The target is a phage tail terminator protein from Vibrio, or possibly one domain of it.

Target sequence: MRVQDFLADKLVGASTDLDFDPIIGRTVFVGFLPGKITEGLLFTTNGQINKNHYTQLHEGTVQIVYRCSNAAKSARVMRQVTHALSGFEFGNLETDSVRILKFLARAEPLVYPRQESGLYEASVNFDVVCSFKETY

Starting design, an 83-residue helical minibinder: SNEMEKEDIREALEVVENAEEPYSLFDILLNLARAYDDKELTAAAIAVEDKIEAAERAGGEADFDALKEEVKRILENHLESLN

Predicted starting complex, target first:
Amino acid sequence: MRVQDFLADKLVGASTDLDFDPIIGRTVFVGFLPGKITEGLLFTTNGQINKNHYTQLHEGTVQIVYRCSNAAKSARVMRQVTHALSGFEFGNLETDSVRILKFLARAEPLVYPRQESGLYEASVNFDVVCSFKETY
Amino acid sequence: SNEMEKEDIREALEVVENAEEPYSLFDILLNLARAYDDKELTAAAIAVEDKIEAAERAGGEADFDALKEEVKRILENHLESLN
């Protein structure tokens, strides 16, 4: 189970006050956001979440991207998503396969200039430290 | 209409080239398939997932280089089918 899958599921299950209706596979995607999607939320990584061989912990970054047709909405929704995800407690982000030990936004969301498509994107990066549960 | 655009396949091929793990290949196929309700790419995504899971079940890892080349071929063939 990947951290980005778990976080996407958590947002969808917990979100209440978003100016956006999060639905896995329709408006929320993990790993790839196709160009046809004109309003959508992407959970991905900027690289591998690397294993620390001394602690058996994995460290890295999860990037979240929101795309839509309105610049103000892109910023607003991204701040709402960041707020919702920042409300999760350490040690309570846990499944049968993964436990999140650290999950912190590095900075306020970035809002990008209008793309050639006419769409706007905003992004935020979260630092993640996690452990994967293994069967002994 | 809901016809697949060549540019979206070309974008997907670029992301495949930069992929670093097998499940990224699955994500690309699945999400492209979902965006267009494409049955052929849905079946391809499932086949990729099955190969990854089978390798893990056998106590190993999927052959990433081989799987990446397979996914490239799937997308290239799909692109050609659009003219």

The site centres on the target's strand residues F29 and V30 and the loop from G31 to I37, together with R2 and G25. Every structure here is computed, and each mutation's effect is deduced from how a model rates the predicted interface, not from measurement. Mutations are always in the binder, and each candidate is built on and compared with the best design so far, called the template.

## Candidate 1

Q: On helix 2, binder D27 forms a salt bridge with target R2 and touches G31. Binder N31 lies against target F29 and P34 and hydrogen-bonds to the backbone of V30 and F32. What follows from D to P at position 27 and N to T at position 31?

A: The candidate ranks far worse. P27 makes no lasting contact, and T31 touches target F29, F32 and P34 without the hydrogen bonds. Lost polar contacts and proline's strain on a helix could both contribute.

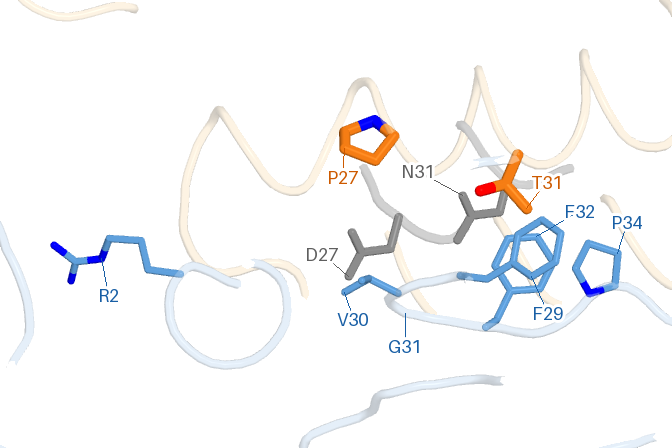
D to P at position 27 and N to T at position 31 near target R2, F29 to F32 and P34, with old side chains gray, new ones orange and target residues blue. In every panel, a dashed line is a polar contact in that particular model; the text counts only contacts that most of the models share.

## Candidate 2

Q: Binder E21, in a loop, has no regular partner, while N31 bonds to the target's backbone. How do E to S at position 21 and N to Q at position 31 fare?

A: They are predicted to be tolerated, with no real gain, so the template stays. S21 remains unengaged. Q31 touches target F29, V30 and F32 and keeps the V30 hydrogen bond, suggesting that a longer amide can do much the same job.

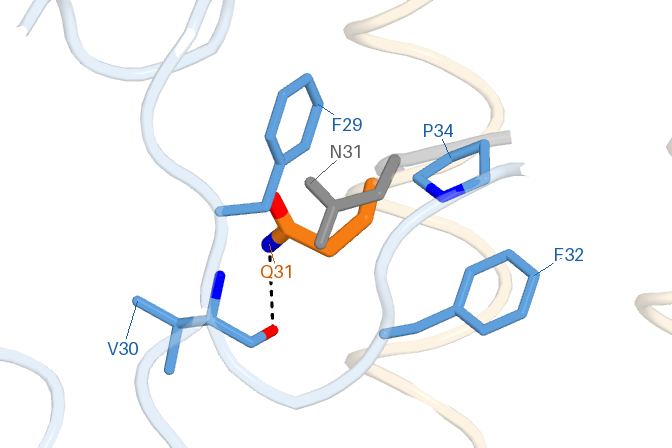
N to Q at position 31, with target F29, V30, F32 and P34.

## Candidate 3

Q: Binder A12, on helix 1, rests against target F32. What does A to I at position 12 do?

A: It is predicted to be severely damaging, and the model cannot place the binder reliably. A branched side chain probably crowds the aromatic ring.

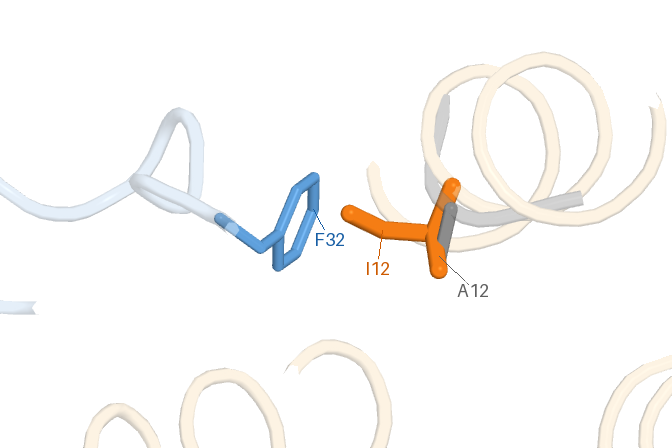
A to I at position 12, overlaid on the template's pose beside target F32.

## Candidate 4

Q: Binder D27 pairs with target R2 and touches G31. What about D to S at position 27 alone?

A: The modelled interaction gets much weaker, and the binding mode becomes uncertain. Serine is shorter and uncharged, so it is probably a poor partner for the arginine.

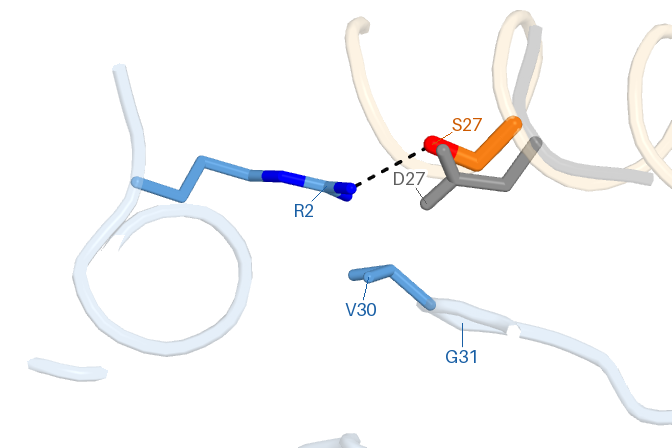
D to S at position 27, with target R2, V30 and G31.

## Candidate 5

Q: Binder D8, on helix 1, touches target G35 and hydrogen-bonds to the K36 backbone. Binder D27 engages target R2, and N31 the backbone of V30 and F32. What happens with D to H at position 8, D to T at position 27 and N to S at position 31?

A: The candidate ranks far worse, with no dependable placement. Polar anchors on both helices change together, so none can be singled out.

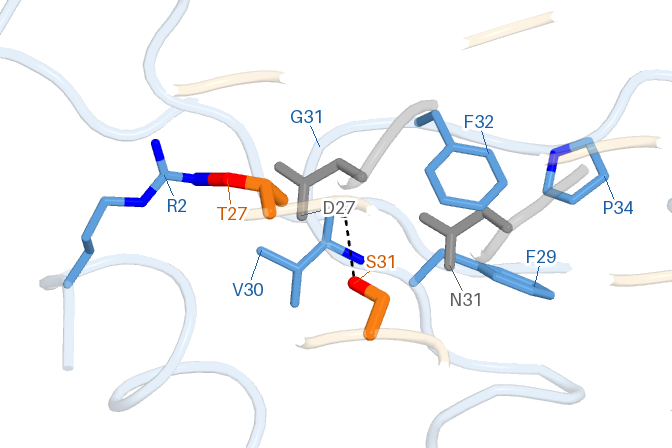
D to T at position 27 and N to S at position 31, with target R2, F29 to F32 and P34.

## Candidate 6

Q: Binder R34, on helix 2, lies against target G25. What is the effect of R to H at position 34?

A: The modelled interaction gets weaker. H34 only grazes target G25 and R26, and binder E11 loses its hydrogen bond to the target's G35 backbone. Histidine may lack the reach for this loop.

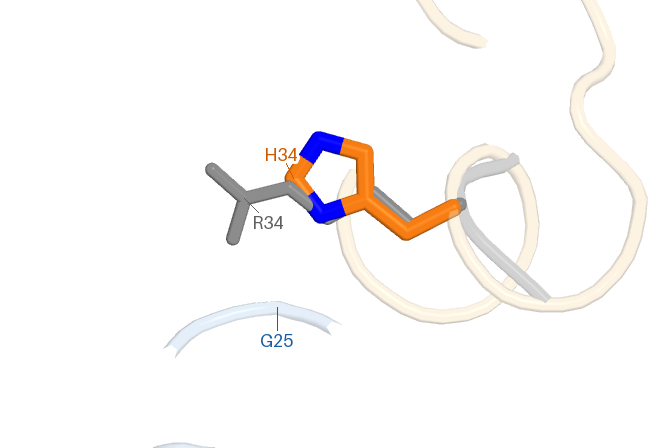
R to H at position 34, with target G25.

## Candidate 7

Q: Binder D8 meets target G35 and the K36 backbone. How does D to S at position 8 fare?

A: It is predicted to be highly damaging, leaving the complex poorly defined. Aspartate is good at accepting hydrogen bonds from backbone NH groups, and serine probably cannot hold the loop in the same way.

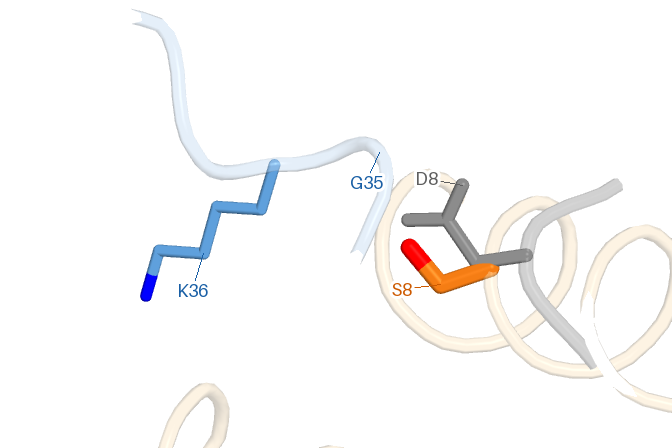
D to S at position 8, with target G35 and K36.

## Candidate 8

Q: Binder A12 touches target F32, and the loop residue E20 has no regular partner. What comes of A to F at position 12 and E to R at position 20?

A: The pair ranks far worse, and the model settles on no clear arrangement. Given the isoleucine result, bulk at position 12 is the likelier cause.

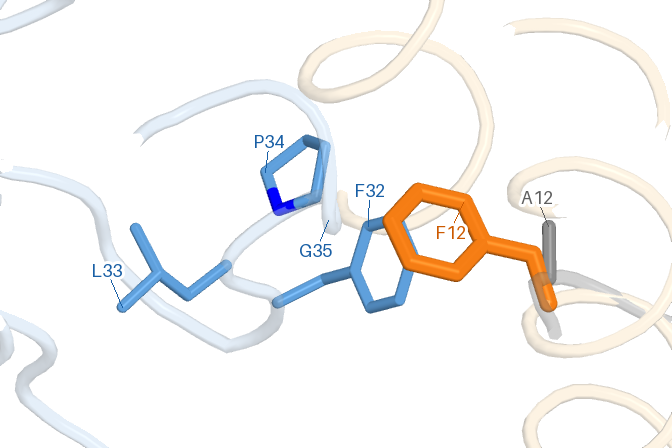
A to F at position 12, overlaid on the template's pose near target F32 to G35.

## Candidate 9

Q: Binder N2 brushes target K36, binder E20 is unengaged, and I28 on helix 2 leans on target F32. What about N to D at position 2, E to Q at position 20 and I to W at position 28?

A: The modelled interaction is much weaker, with the binder's position in doubt. Tryptophan may be too large beside target F32, though its effect is not isolated.

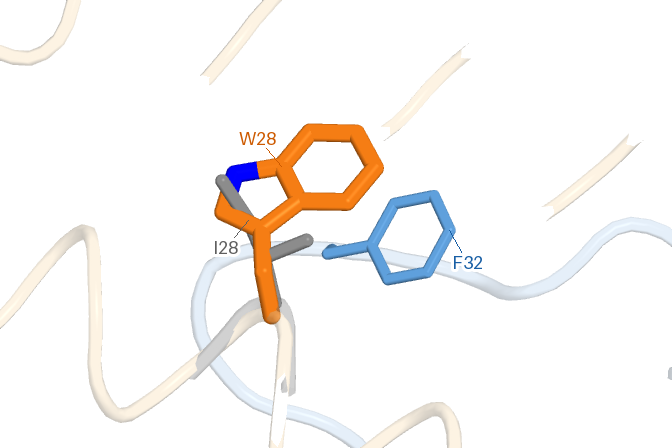
I to W at position 28, with target F32.

## Candidate 10

Q: Binder A12 and I28 both contact target F32, while E20 holds nothing steadily. What follows from A to D at position 12, E to S at position 20 and I to F at position 28?

A: This set is predicted to be very damaging, and no trustworthy complex emerges. Either a charge or an extra ring could disrupt the close nonpolar fit around target F32.

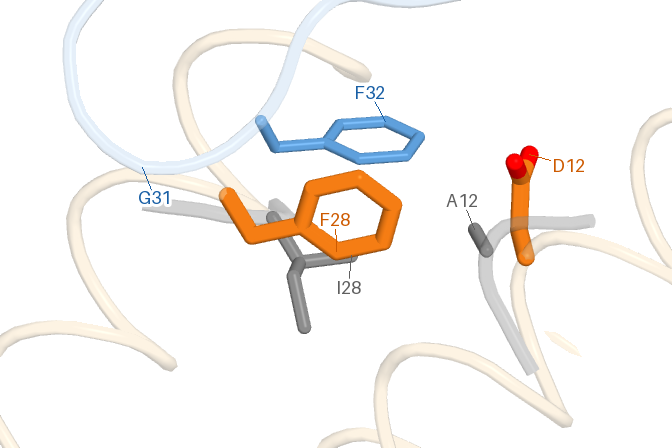
A to D at position 12 and I to F at position 28, overlaid on the template's pose with target G31 and F32.

## Candidate 11

Q: Binder D8 holds the target's G35–K36 segment, I28 contacts target F32, and binder L32 skims target F32 and P34. How do D to H at position 8, I to V at position 28 and L to M at position 32 fare?

A: They rank far worse, without a reliable docking. Losing D8 may be enough to explain this, so little can be concluded about the other two mutations.

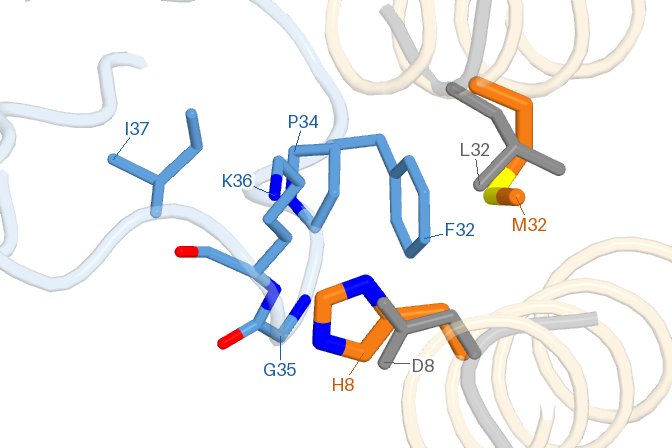
D to H at position 8 and L to M at position 32, overlaid on the template's pose with target F32 and P34 to I37.

## Candidate 12

Q: Binder E11, on helix 1, touches target F32 and hydrogen-bonds to the G35 backbone. What does E to F at position 11 do?

A: It is predicted to be advantageous, and the candidate becomes the template. F11 lies against target F32, although the hydrogen bond and binder A12's contact with that ring are lost. A nonpolar side chain probably suits this patch better than a carboxylate.

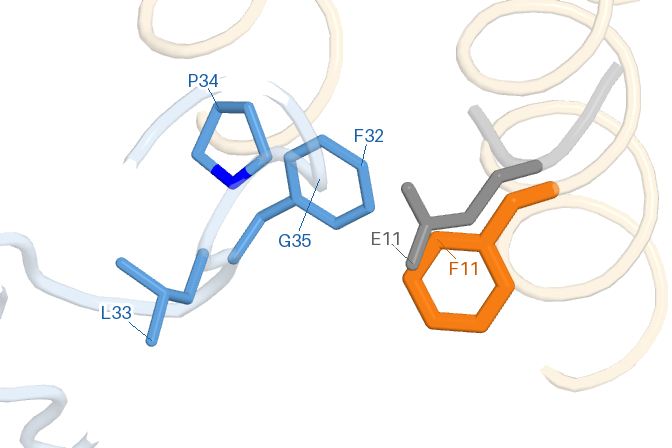
E to F at position 11, with target F32 to G35.

## Candidate 13

Q: Binder D27 still pairs with target R2 and touches G31. What is the effect of D to Q at position 27?

A: It is predicted to be tolerated, ranking about level, and is not carried forward. Q27 hydrogen-bonds to target R2 and D5 and touches V30. A neutral side chain can apparently replace the salt bridge if it has enough reach and polar groups.

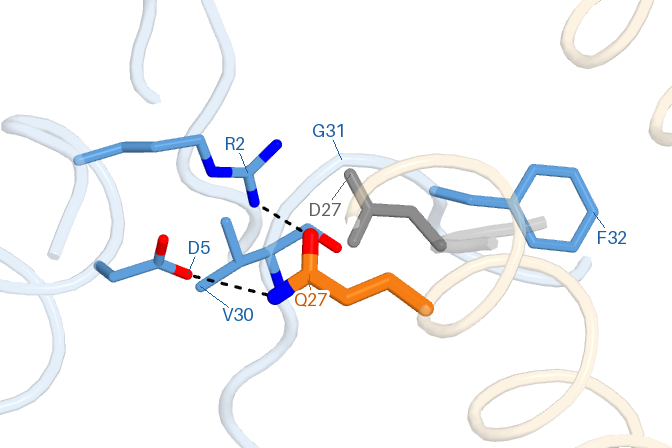
D to Q at position 27, with target R2, D5 and V30 to F32.

## Candidate 14

Q: Binder F11 contacts target F32, and binder E20 now brushes target G47. What happens with F to M at position 11 and E to R at position 20?

A: The modelled interaction gets stronger, and both mutations enter the template. Neither new residue keeps a stable contact, but binder M4 now meets target K36, D8 meets P34, and A12 regains F32. Flexible methionine may let helix 1 settle more closely, though the credit cannot be divided.

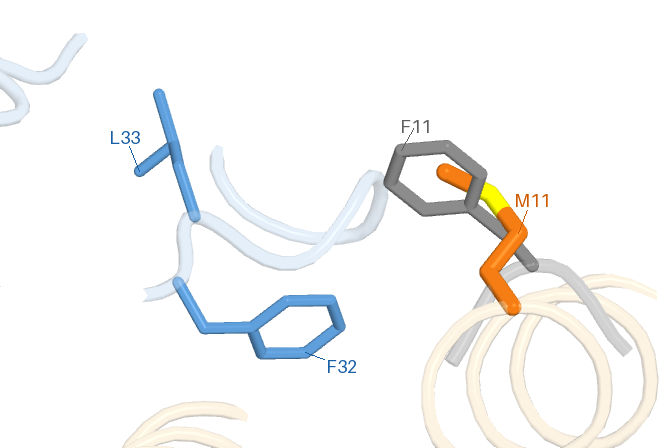
F to M at position 11, with target F32 and L33.

## Candidate 15

Q: Binder V15, on helix 1, touches target F32, and binder A35, on helix 2, nestles against target P34, K36 and I37. What about V to N at position 15 and A to T at position 35?

A: The candidate ranks worse. Both positions keep their partners, and binder N2 gains target K36, but binder M4, L32 and R34 lose their contacts with target K36, P34 and G25, respectively. Added polarity at position 15 or bulk at position 35 may shift the fit.

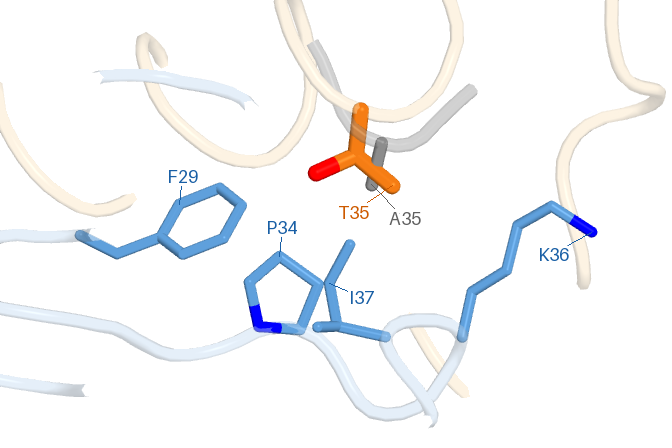
A to T at position 35, with target F29, P34, K36 and I37.

## Candidate 16

Q: In this template, binder E21 forms a salt bridge with target R2, and binder Y23 lies against the same arginine. How do E to R at position 21 and Y to M at position 23 fare?

A: The modelled interaction gets far weaker. R21 only grazes target Q48, and M23 hardly reaches R2. Reversing the charge and removing the ring probably both leave the arginine less well held.

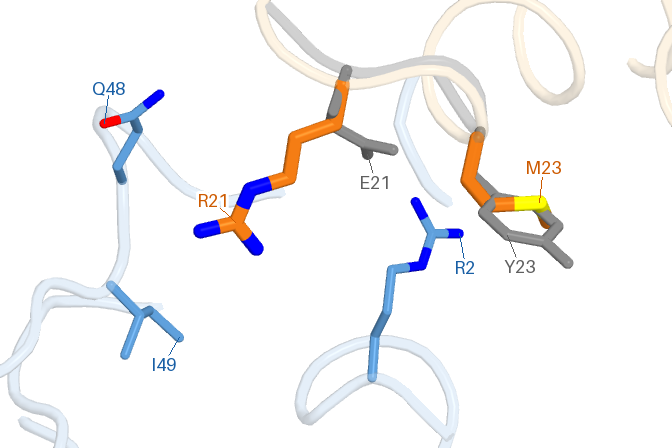
E to R at position 21 and Y to M at position 23, with target R2, Q48 and I49.

## Candidate 17

Q: Binder D8 now touches target P34 and G35 and bonds to the backbone of G35 and K36. Binder S24 skims target R2, and I28 contacts F32. What follows from D to M at position 8, S to T at position 24 and I to M at position 28?

A: The combination is predicted to be severely damaging, and the binder has no convincing placement. Methionine cannot reproduce D8's hydrogen bonds, a plausible cause, although the other mutations may contribute.

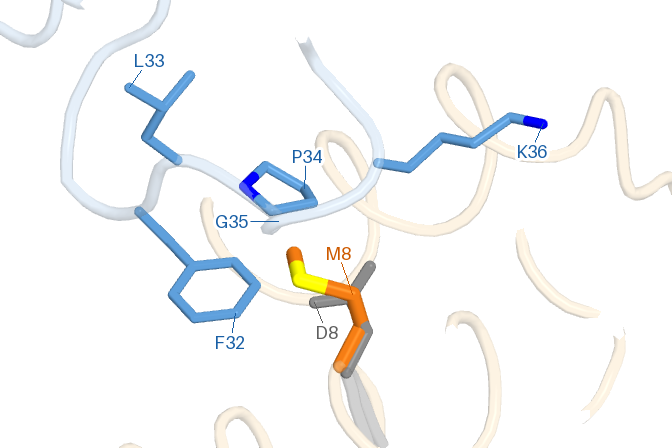
D to M at position 8, overlaid on the template's pose with target F32 to K36.

## Candidate 18

Q: Binder D27 pairs with target R2 and touches V30 and G31, while E56, on helix 3, has no regular partner. What do D to S at position 27 and E to D at position 56 do in this template?

A: They rank far worse. Binder S27 and S24 both hydrogen-bond to target R2, but position 27 loses the salt bridge and its contacts with V30 and G31. D56 stays unengaged. As in candidate 4, serine seems too small to stand in for aspartate.

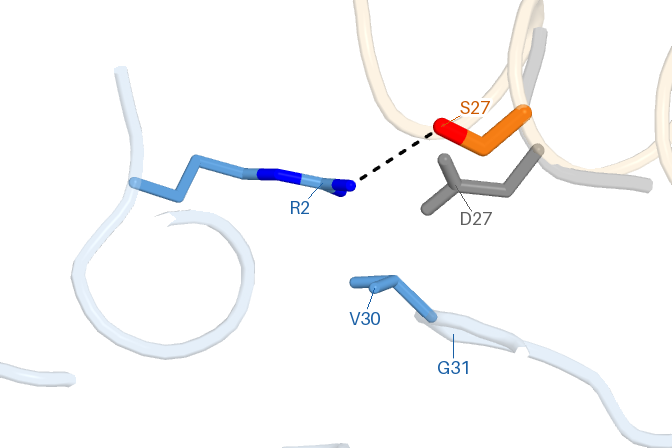
D to S at position 27, with target R2, V30 and G31.

## Candidate 19

Q: Binder V15 touches target F32, whereas binder L30 and E49 make no lasting target contact. What comes of V to Y at position 15, L to I at position 30 and E to R at position 49?

A: The set is predicted to be advantageous and becomes the template. Y15 lies against target F32, while I30 and R49 remain unengaged. Binder M11 gains target P34 and N31 gains side-chain contact with F32, though binder L32 loses both. Aromatic contact from the tyrosine may help, but no candidate tests it alone.

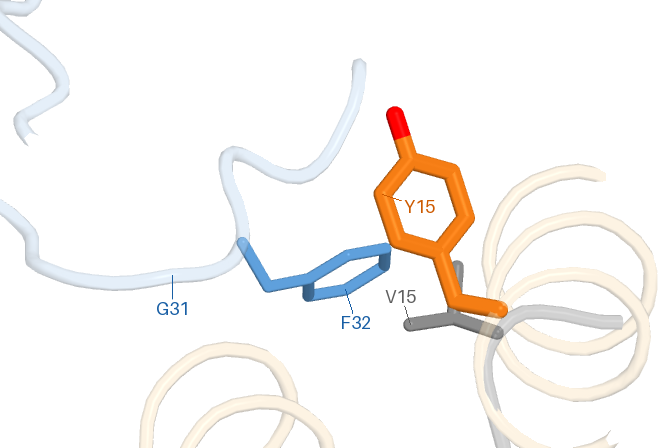
V to Y at position 15, with target G31 and F32.

## The best design and its lessons

Candidate 19 is the best overall, ranking far better than the start, with a confidently predicted interface. It carries E to M at position 11, V to Y at position 15, E to R at positions 20 and 49, and L to I at position 30.

Final sequence: SNEMEKEDIRMALEYVENAREPYSLFDILINLARAYDDKELTAAAIAVRDKIEAAERAGGEADFDALKEEVKRILENHLESLN

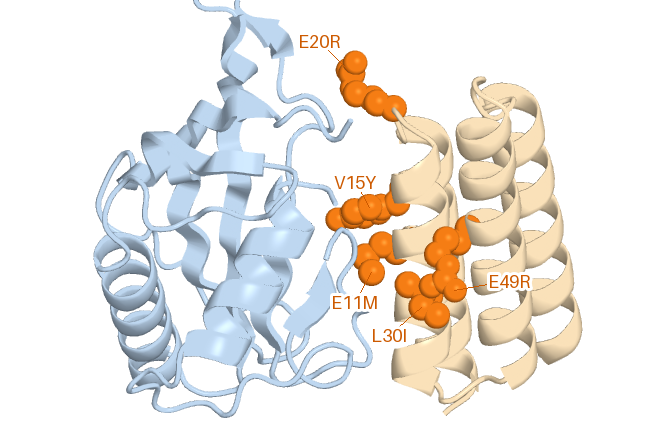
The whole final complex, with the target pale blue, the binder pale orange and side chains that differ from the start as orange spheres.

The predictions favor a largely nonpolar cradle around target F32: methionine or phenylalanine at binder position 11, a small alanine at 12, tyrosine at 15 and isoleucine at 28. Every replacement at positions 12 and 28 ranks far worse, though those at 28 always come with other mutations.

Around that cradle, they favor polar groups that meet the target's backbone: aspartate at binder position 8 for G35 and K36, and asparagine or glutamine at 31 for V30. Target R2 is best served by aspartate or glutamine at binder position 27, with E21 and Y23 alongside. At the edge, the predictions prefer the binder's long R34 and, less certainly, its small A35. They argue against replacing D8, adding bulk at position 12, putting serine at 27, and exchanging the acid and ring beside target R2 for arginine and methionine.